Researcher: The target is a DUF1934 domain-containing protein from Fusobacterium.

Target sequence: MKVLLKLKTLENQQSLIEKEIKALKKIDGNQIEYIYIDELGRNIIKLFEDSVIIERVGNTKTSLILKKNLETKFRYINQYLNVELSLFTRKLEIHPKGFVTEYTIYQGKEEINKIFISIEEI

Starting minibinder: MRSVLDEARAEVVVQRRFRDVMERARRSGLEGDPEVRRFRRRNLRAFIRYWNLGRRAERLRALQ

A model of the two together, with the target as the first chain:
């Protein structure tokens, strides 16, 4: 099913970016999946009851697992880099038509970025 | 059109330089040096921002 998404992102509570994205929506029981392609590659976003998985496949491959108040790990992989990072999800609100999250990315104990993402069906 | 190729090239140049600098620092025992740590953090921040949904490559070029 084709849907239109409003994407809002902030980095370190600054530099808001908003855009509209055409995506494919798949619904399988309690699981919602959004699939879209942009200039950075194929993006796959999976919404579960209490978690969200964000996958990007392109020149850089990443798979983030977001779950409120949980530290998870991921790898930032491309032909030059293979770096293990972690993230801590401070906010995750999942709705039938989207989600809102805030997470902080770390390498070891060093904070790298704080990221806000809001995705909402229009 | 030009921005897509420019973004890909900026990513390659910046990430290759980052790898080379960090490997040289590791070999020299300088991974703990304050300037090396700042360089590492700044570049990873830019890479993650570039990777995040909807971000552009302009910040990667700024690291060149």

Modeller: All structures and binding effects here come from computation rather than measurement.

Researcher: What does Arg41→His do in the binder's second helix?

Modeller: Predicted affinity is essentially unchanged. Neither version can be placed reliably on the target, so there are no contacts to compare. The starting design remains the current lead.

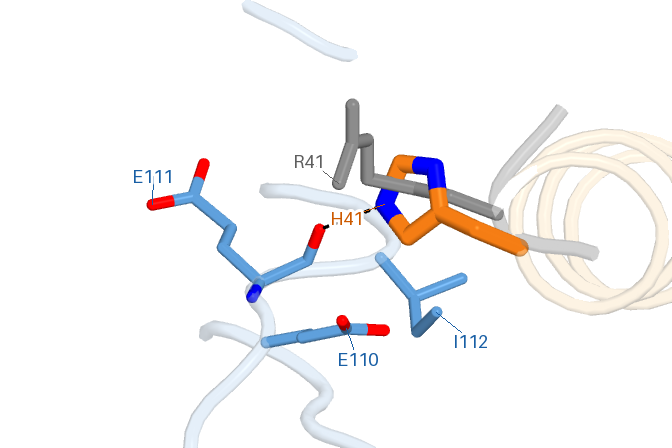
Arg41→His beside target Glu110, Glu111 and Ile112, with the old side chain gray, the new one orange and target residues blue. Here and below, any dashes link polar atoms that lie close in one sampled model; only those that persist from model to model count as bonds in the text.

Researcher: And Arg55→Met, in a binder loop?

Modeller: The predicted effect is neutral, and the substitution is dropped. A charged side chain becomes hydrophobic, but how the binder docks is still uncertain.

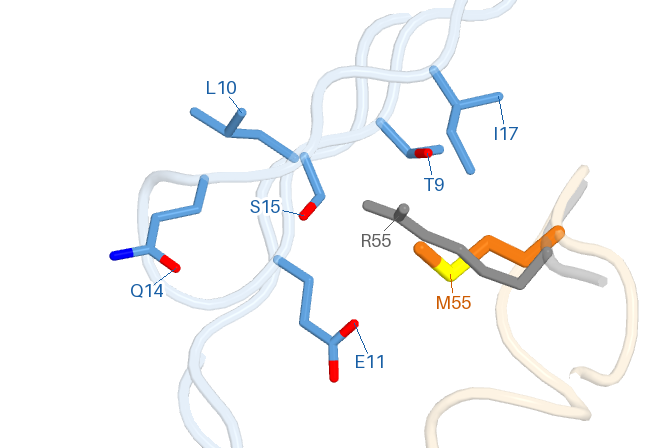
Arg55→Met with target Thr9, Glu11, Ser15 and Ile17.

Researcher: What about Arg45→His in the second helix?

Modeller: It is predicted to weaken binding, so Arg45 stays. Histidine is shorter and usually uncharged, but without a trustworthy arrangement of either complex, no contact explains the loss.

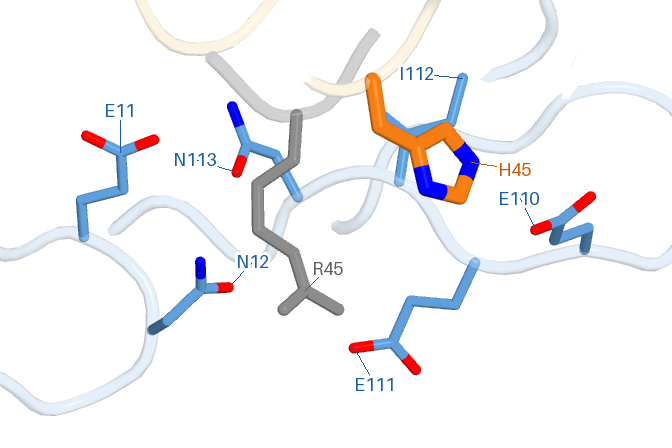
Arg45→His with target Glu11, Glu110 and Asn113.

Researcher: Suppose Asn52→Ser in the second helix comes with Arg59→Trp in the third.

Modeller: Predicted affinity increases, and both enter the current lead. The binder now has a credible position, with its small Ser52 just grazing target Arg56, Tyr103 and Ile105. Its Trp59 makes no lasting contact. Such sparse contacts explain little, and neither substitution can take the credit alone.

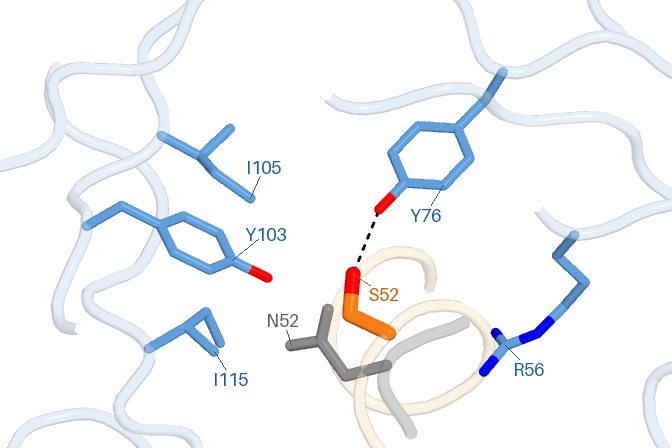
Asn52→Ser with target Arg56, Tyr103 and Ile105.

Researcher: Back in the loop, how does Arg55→Gln fare?

Modeller: The predicted effect is negative, so Arg55 is retained. In the current lead, this arginine hydrogen-bonds to target Thr9 and to the backbone of Thr9 and Ser15, while resting against Ile17. With glutamine, the docking becomes uncertain again. Arginine's reach and multiple hydrogen-bond donors may help hold this arrangement.

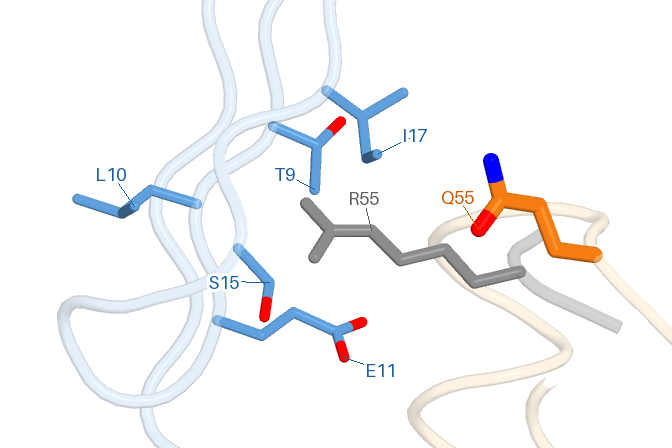
Arg55→Gln with target Thr9, Ser15 and Ile17.

Researcher: What happens with Phe47→Leu and Ser52→Leu, both in the second helix?

Modeller: They are predicted to strengthen binding greatly, and both are carried forward. Binder Phe47 lies against target Leu81, whereas Leu47 meets Tyr76. Binder Leu52 settles against target Thr62 and Leu64, where serine only skims the surface, and binder Trp51 gains contact with target Gly58. Leucine plausibly buries more nonpolar surface on these strands and suits a helix better than serine, although this step does not separate the two substitutions.

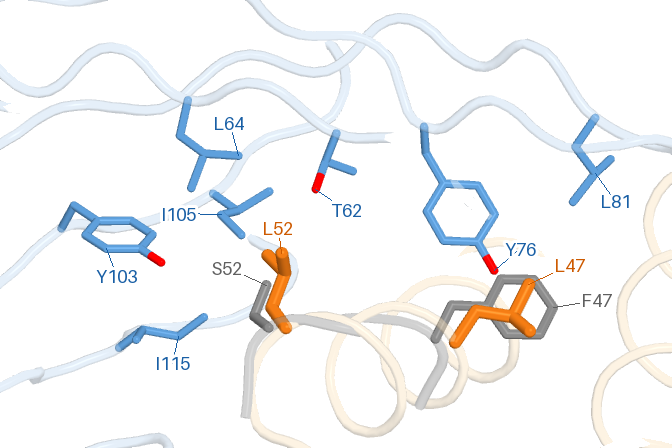
Phe47→Leu and Ser52→Leu with target Thr62, Leu64, Tyr76 and Leu81.

Researcher: Arg49→Asp reverses a charge on the same helix. What follows?

Modeller: Predicted affinity increases, and Asp49 joins the current lead. Arginine leans on target Glu11 and forms a salt bridge with it, while aspartate hydrogen-bonds to target Asn113. Other contacts disappear: binder Leu47 leaves target Tyr76, binder Leu53 leaves target Glu11, and binder Arg55 loses its hydrogen bond to the target's Thr9 backbone. A short hydrogen-bond acceptor may fit better here, though the contacts do not show why that outweighs the losses.

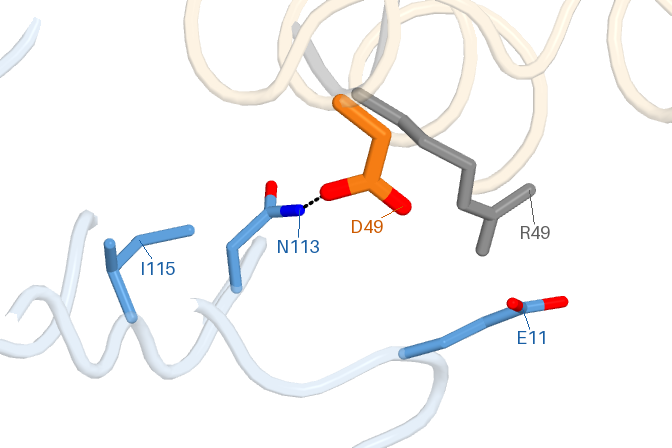
Arg49→Asp with target Glu11, Asn113 and Ile115.

Researcher: How about Phe18→Tyr in the first helix, with Trp59→Val in the third?

Modeller: Predicted binding stays about the same, so neither is adopted. Either ring at binder position 18 touches target Leu81, and tyrosine adds a hydrogen bond to target Gln107. Binder Trp59, which by now rests on target Asn12, gives way to a valine with no persistent contact, and binder Arg41 stops packing against target Glu110. The gain and losses may offset each other.

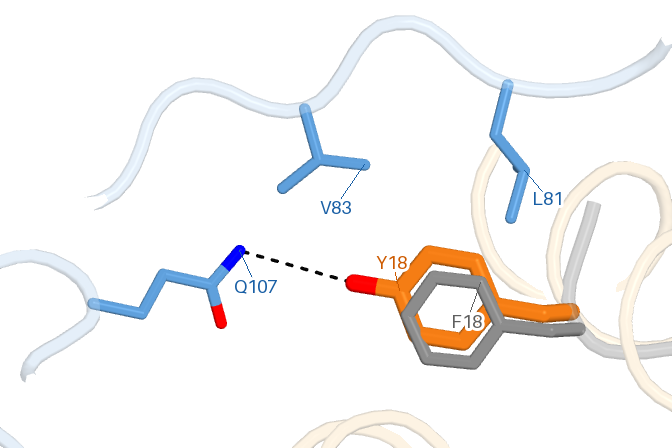
Phe18→Tyr with target Leu81, Val83 and Gln107.

Researcher: And Phe18→Tyr with Arg27→Ala, also in the first helix?

Modeller: This pair is predicted to weaken binding and is set aside. Binder Tyr18 keeps the contact with target Leu81 but adds no hydrogen bond, and position 27 has no stable target partner either way. Binder Leu44 loses its contact with target Ile112, which may contribute by loosening the hydrophobic packing.

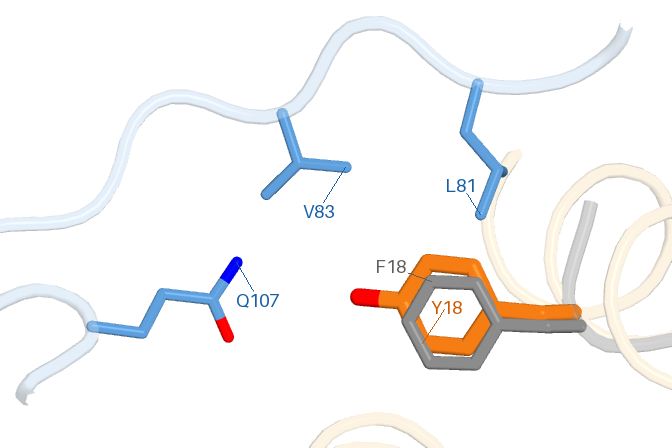
Phe18→Tyr beside target Leu81, Val83 and Gln107.

Researcher: What if Phe18→Tyr is paired with Asn43→Gln in the second helix?

Modeller: Predicted affinity decreases sharply, and the current lead stands. Binder position 18 still meets target Leu81, and neither amide at position 43 engages the target consistently. The contacts do not account for so large a drop.

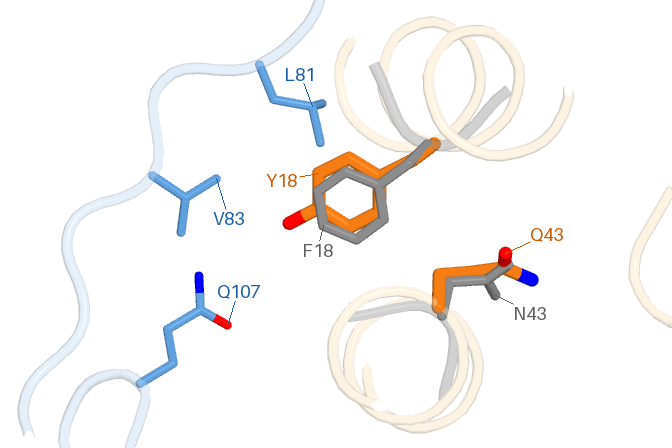
Phe18→Tyr and Asn43→Gln with target Leu81, Val83 and Gln107.

Researcher: And Phe18→Tyr with Gly32→Asp, in a binder loop?

Modeller: The predicted effect is negative, so both are discarded. The contact with target Leu81 persists, and binder position 32 has no steady partner before or after. Losing glycine could strain the loop, but that is conjecture, and the tyrosine could also be responsible.

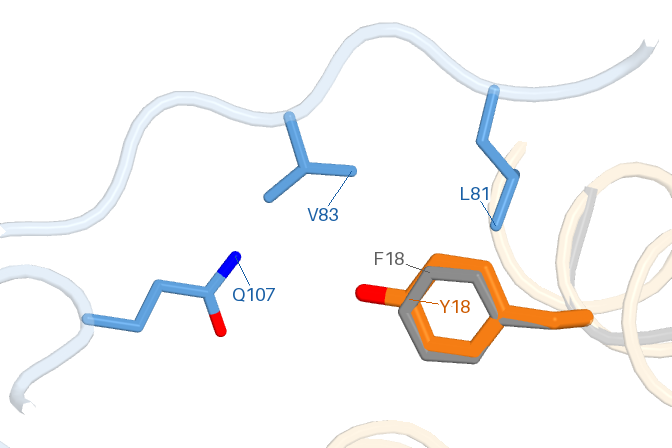
Target Leu81, Val83 and Gln107 around the binder's Phe18→Tyr.

Researcher: What do Tyr50→Ala and Leu52→Trp do in the second helix?

Modeller: They are predicted to weaken binding substantially, and neither is kept. Binder Tyr50 sits against target Leu40, which alanine scarcely reaches. Binder Trp52 meets target Ile54 and Ile117 in place of Leu64. Binder Trp51 also loses target Val57 and Gly58, and binder Leu44 loses target Gln107, although binder Gln15 gains packing and a hydrogen bond with target Asn78. Removing one ring and adding a bulkier one nearby may shift the helix out of its fit.

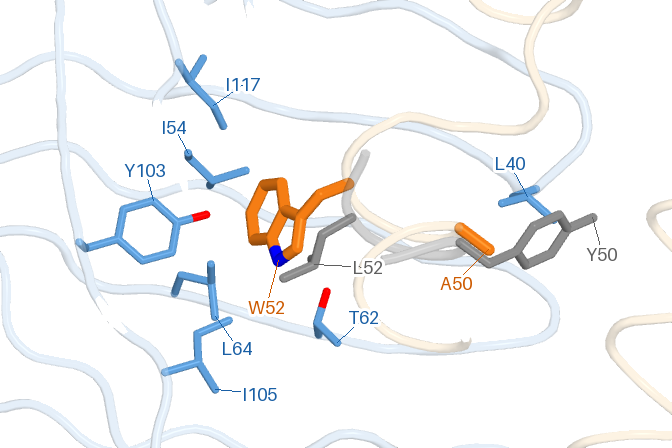
Tyr50→Ala and Leu52→Trp with target Leu40, Ile54, Leu64 and Ile117.

Researcher: What does Arg27→Ala do by itself?

Modeller: Predicted affinity hardly moves, so Arg27 stays. Neither side chain holds on to the target, though binder Arg41 gains contact with target Ile112. The earlier loss with Phe18→Tyr therefore seems to stem from the tyrosine or the combination.

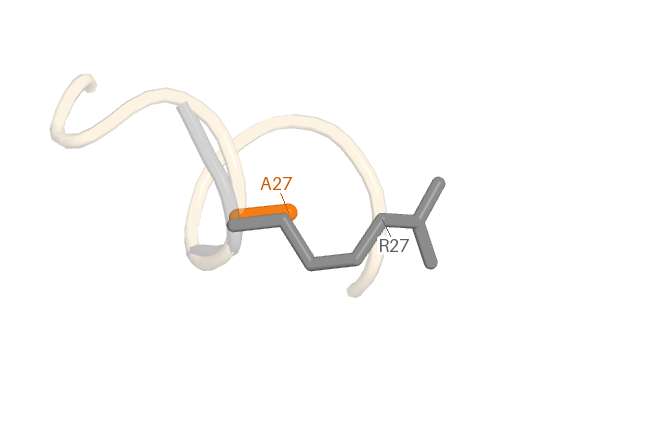
Arg27→Ala, with no target residue near enough to draw.

Researcher: And Trp59→Val by itself?

Modeller: The predicted effect is neutral, leaving the current lead unchanged. The contact with target Asn12 goes, while binder Arg55 gains a salt bridge to target Glu11. The large ring appears dispensable.

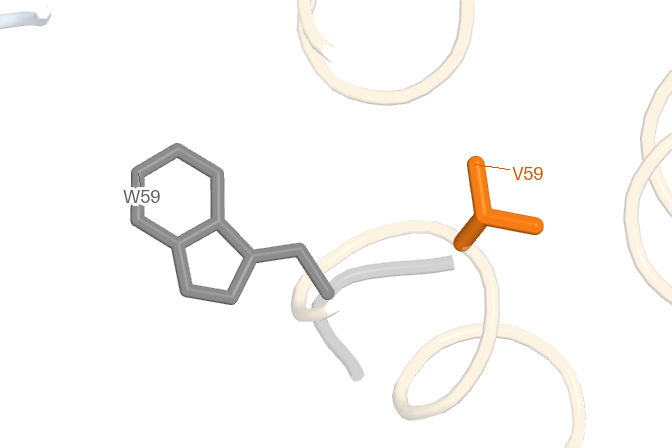
Trp59→Val, with the old binder overlaid on the new pose and no target residue near enough to draw.

Researcher: What about Glu11→Lys in the binder's first helix, with Leu53→Phe in its second?

Modeller: There is a large decrease in predicted affinity, and the pair is rejected. Binder Glu11 only brushes target Thr60 and Tyr76, and lysine finds no lasting partner. Binder Phe53 touches target Thr9 and Ile115, as leucine does. Elsewhere, binder Trp51 loses target Leu40, Val57 and Gly58. That may outweigh the new contacts of binder Gln15, Leu44 and Leu47 with target Asn78, Val83 and Tyr76, respectively. Which substitution causes this is unresolved.

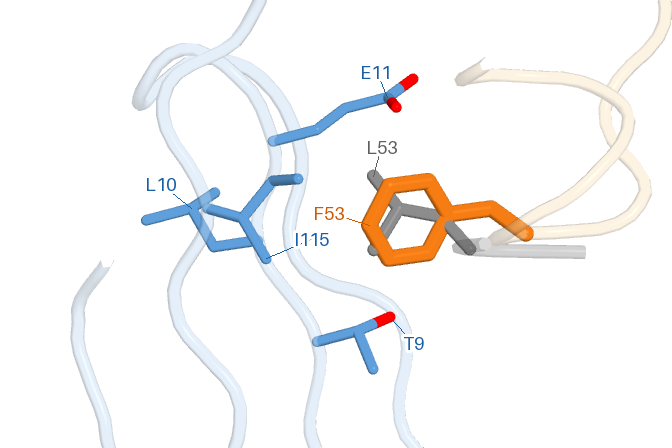
Leu53→Phe with target Thr9, Leu10, Glu11 and Ile115.

Researcher: How does Glu7→Ala in the first helix fare alongside Trp59→Val?

Modeller: Together they are predicted to strengthen binding, and both are kept. Binder Glu7 lies near target Glu39, another negative charge. Neither Ala7 nor Val59 makes a steady contact, but binder Arg56 gains a salt bridge to that same Glu39, and binder Arg16 hydrogen-bonds to target Tyr80. Since Trp59→Val alone is neutral, Glu7→Ala is the likely source of the gain in this pairing, probably by relieving repulsion.

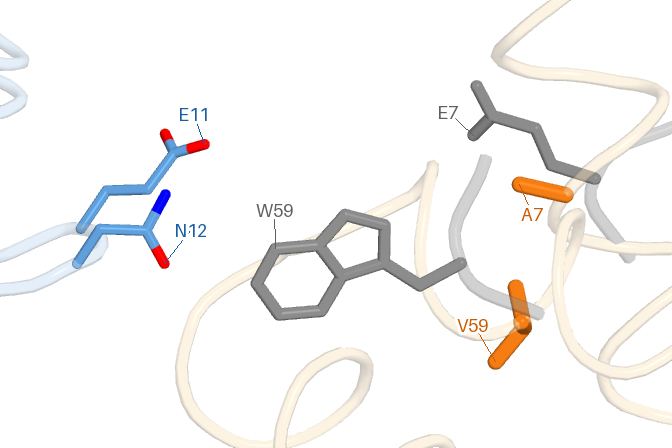
Glu7→Ala and Trp59→Val with target Glu11 and Asn12.

Researcher: Which design is best overall?

Modeller: The one from that step, with a confidently modelled interface and far stronger predicted binding than the start. Its net substitutions are Glu7→Ala, Phe47→Leu, Arg49→Asp, Asn52→Leu and Arg59→Val.

Final sequence: MRSVLDAARAEVVVQRRFRDVMERARRSGLEGDPEVRRFRRRNLRALIDYWLLGRRAEVLRALQ

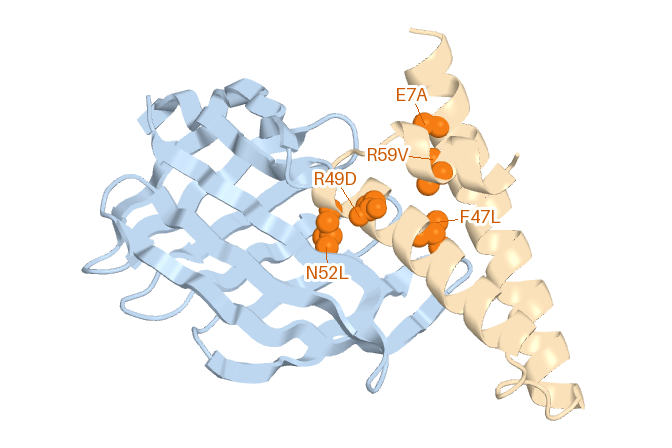
The whole final complex, with the target pale blue, the binder pale orange and side chains that differ from the start as orange spheres.

Researcher: So what does this target want from a binder?

Modeller: The predictions favor a hydrophobic second helix laid against the target's strands. Binder Trp51 nestles among target Leu40, Val57, Gly58 and Tyr76 and hydrogen-bonds to Thr62, while binder Tyr50 also covers Leu40. Aliphatic side chains fill in around them: binder Leu44 on target Val83 and Ile112, Ile48 on target Tyr76 and Leu85, Leu52 on target Leu64, and Leu53 on target Thr9 and Ile115. From the first helix, binder Val12, Gln15, Arg16, Phe18 and Arg19 cover target Tyr80 and Leu81. Many of these roles rest on modelled contacts alone.

Around that core, the predictions favor complementary polar groups: binder Asp49 for target Asn113, arginines at 37, 40 and 41 for target Glu110, Arg56 for target Glu39, and Arg55 for the backbone of target Leu10.

They disfavor glutamate at binder position 7 and, in the early designs, histidine at 45 or glutamine at 55. Combinations containing Tyr18 never improve predicted binding. Both pairs that put an aromatic ring at 52 or 53 fare much worse and strip contacts from binder Trp51, which suggests keeping leucines there and preserving the tryptophan's fit.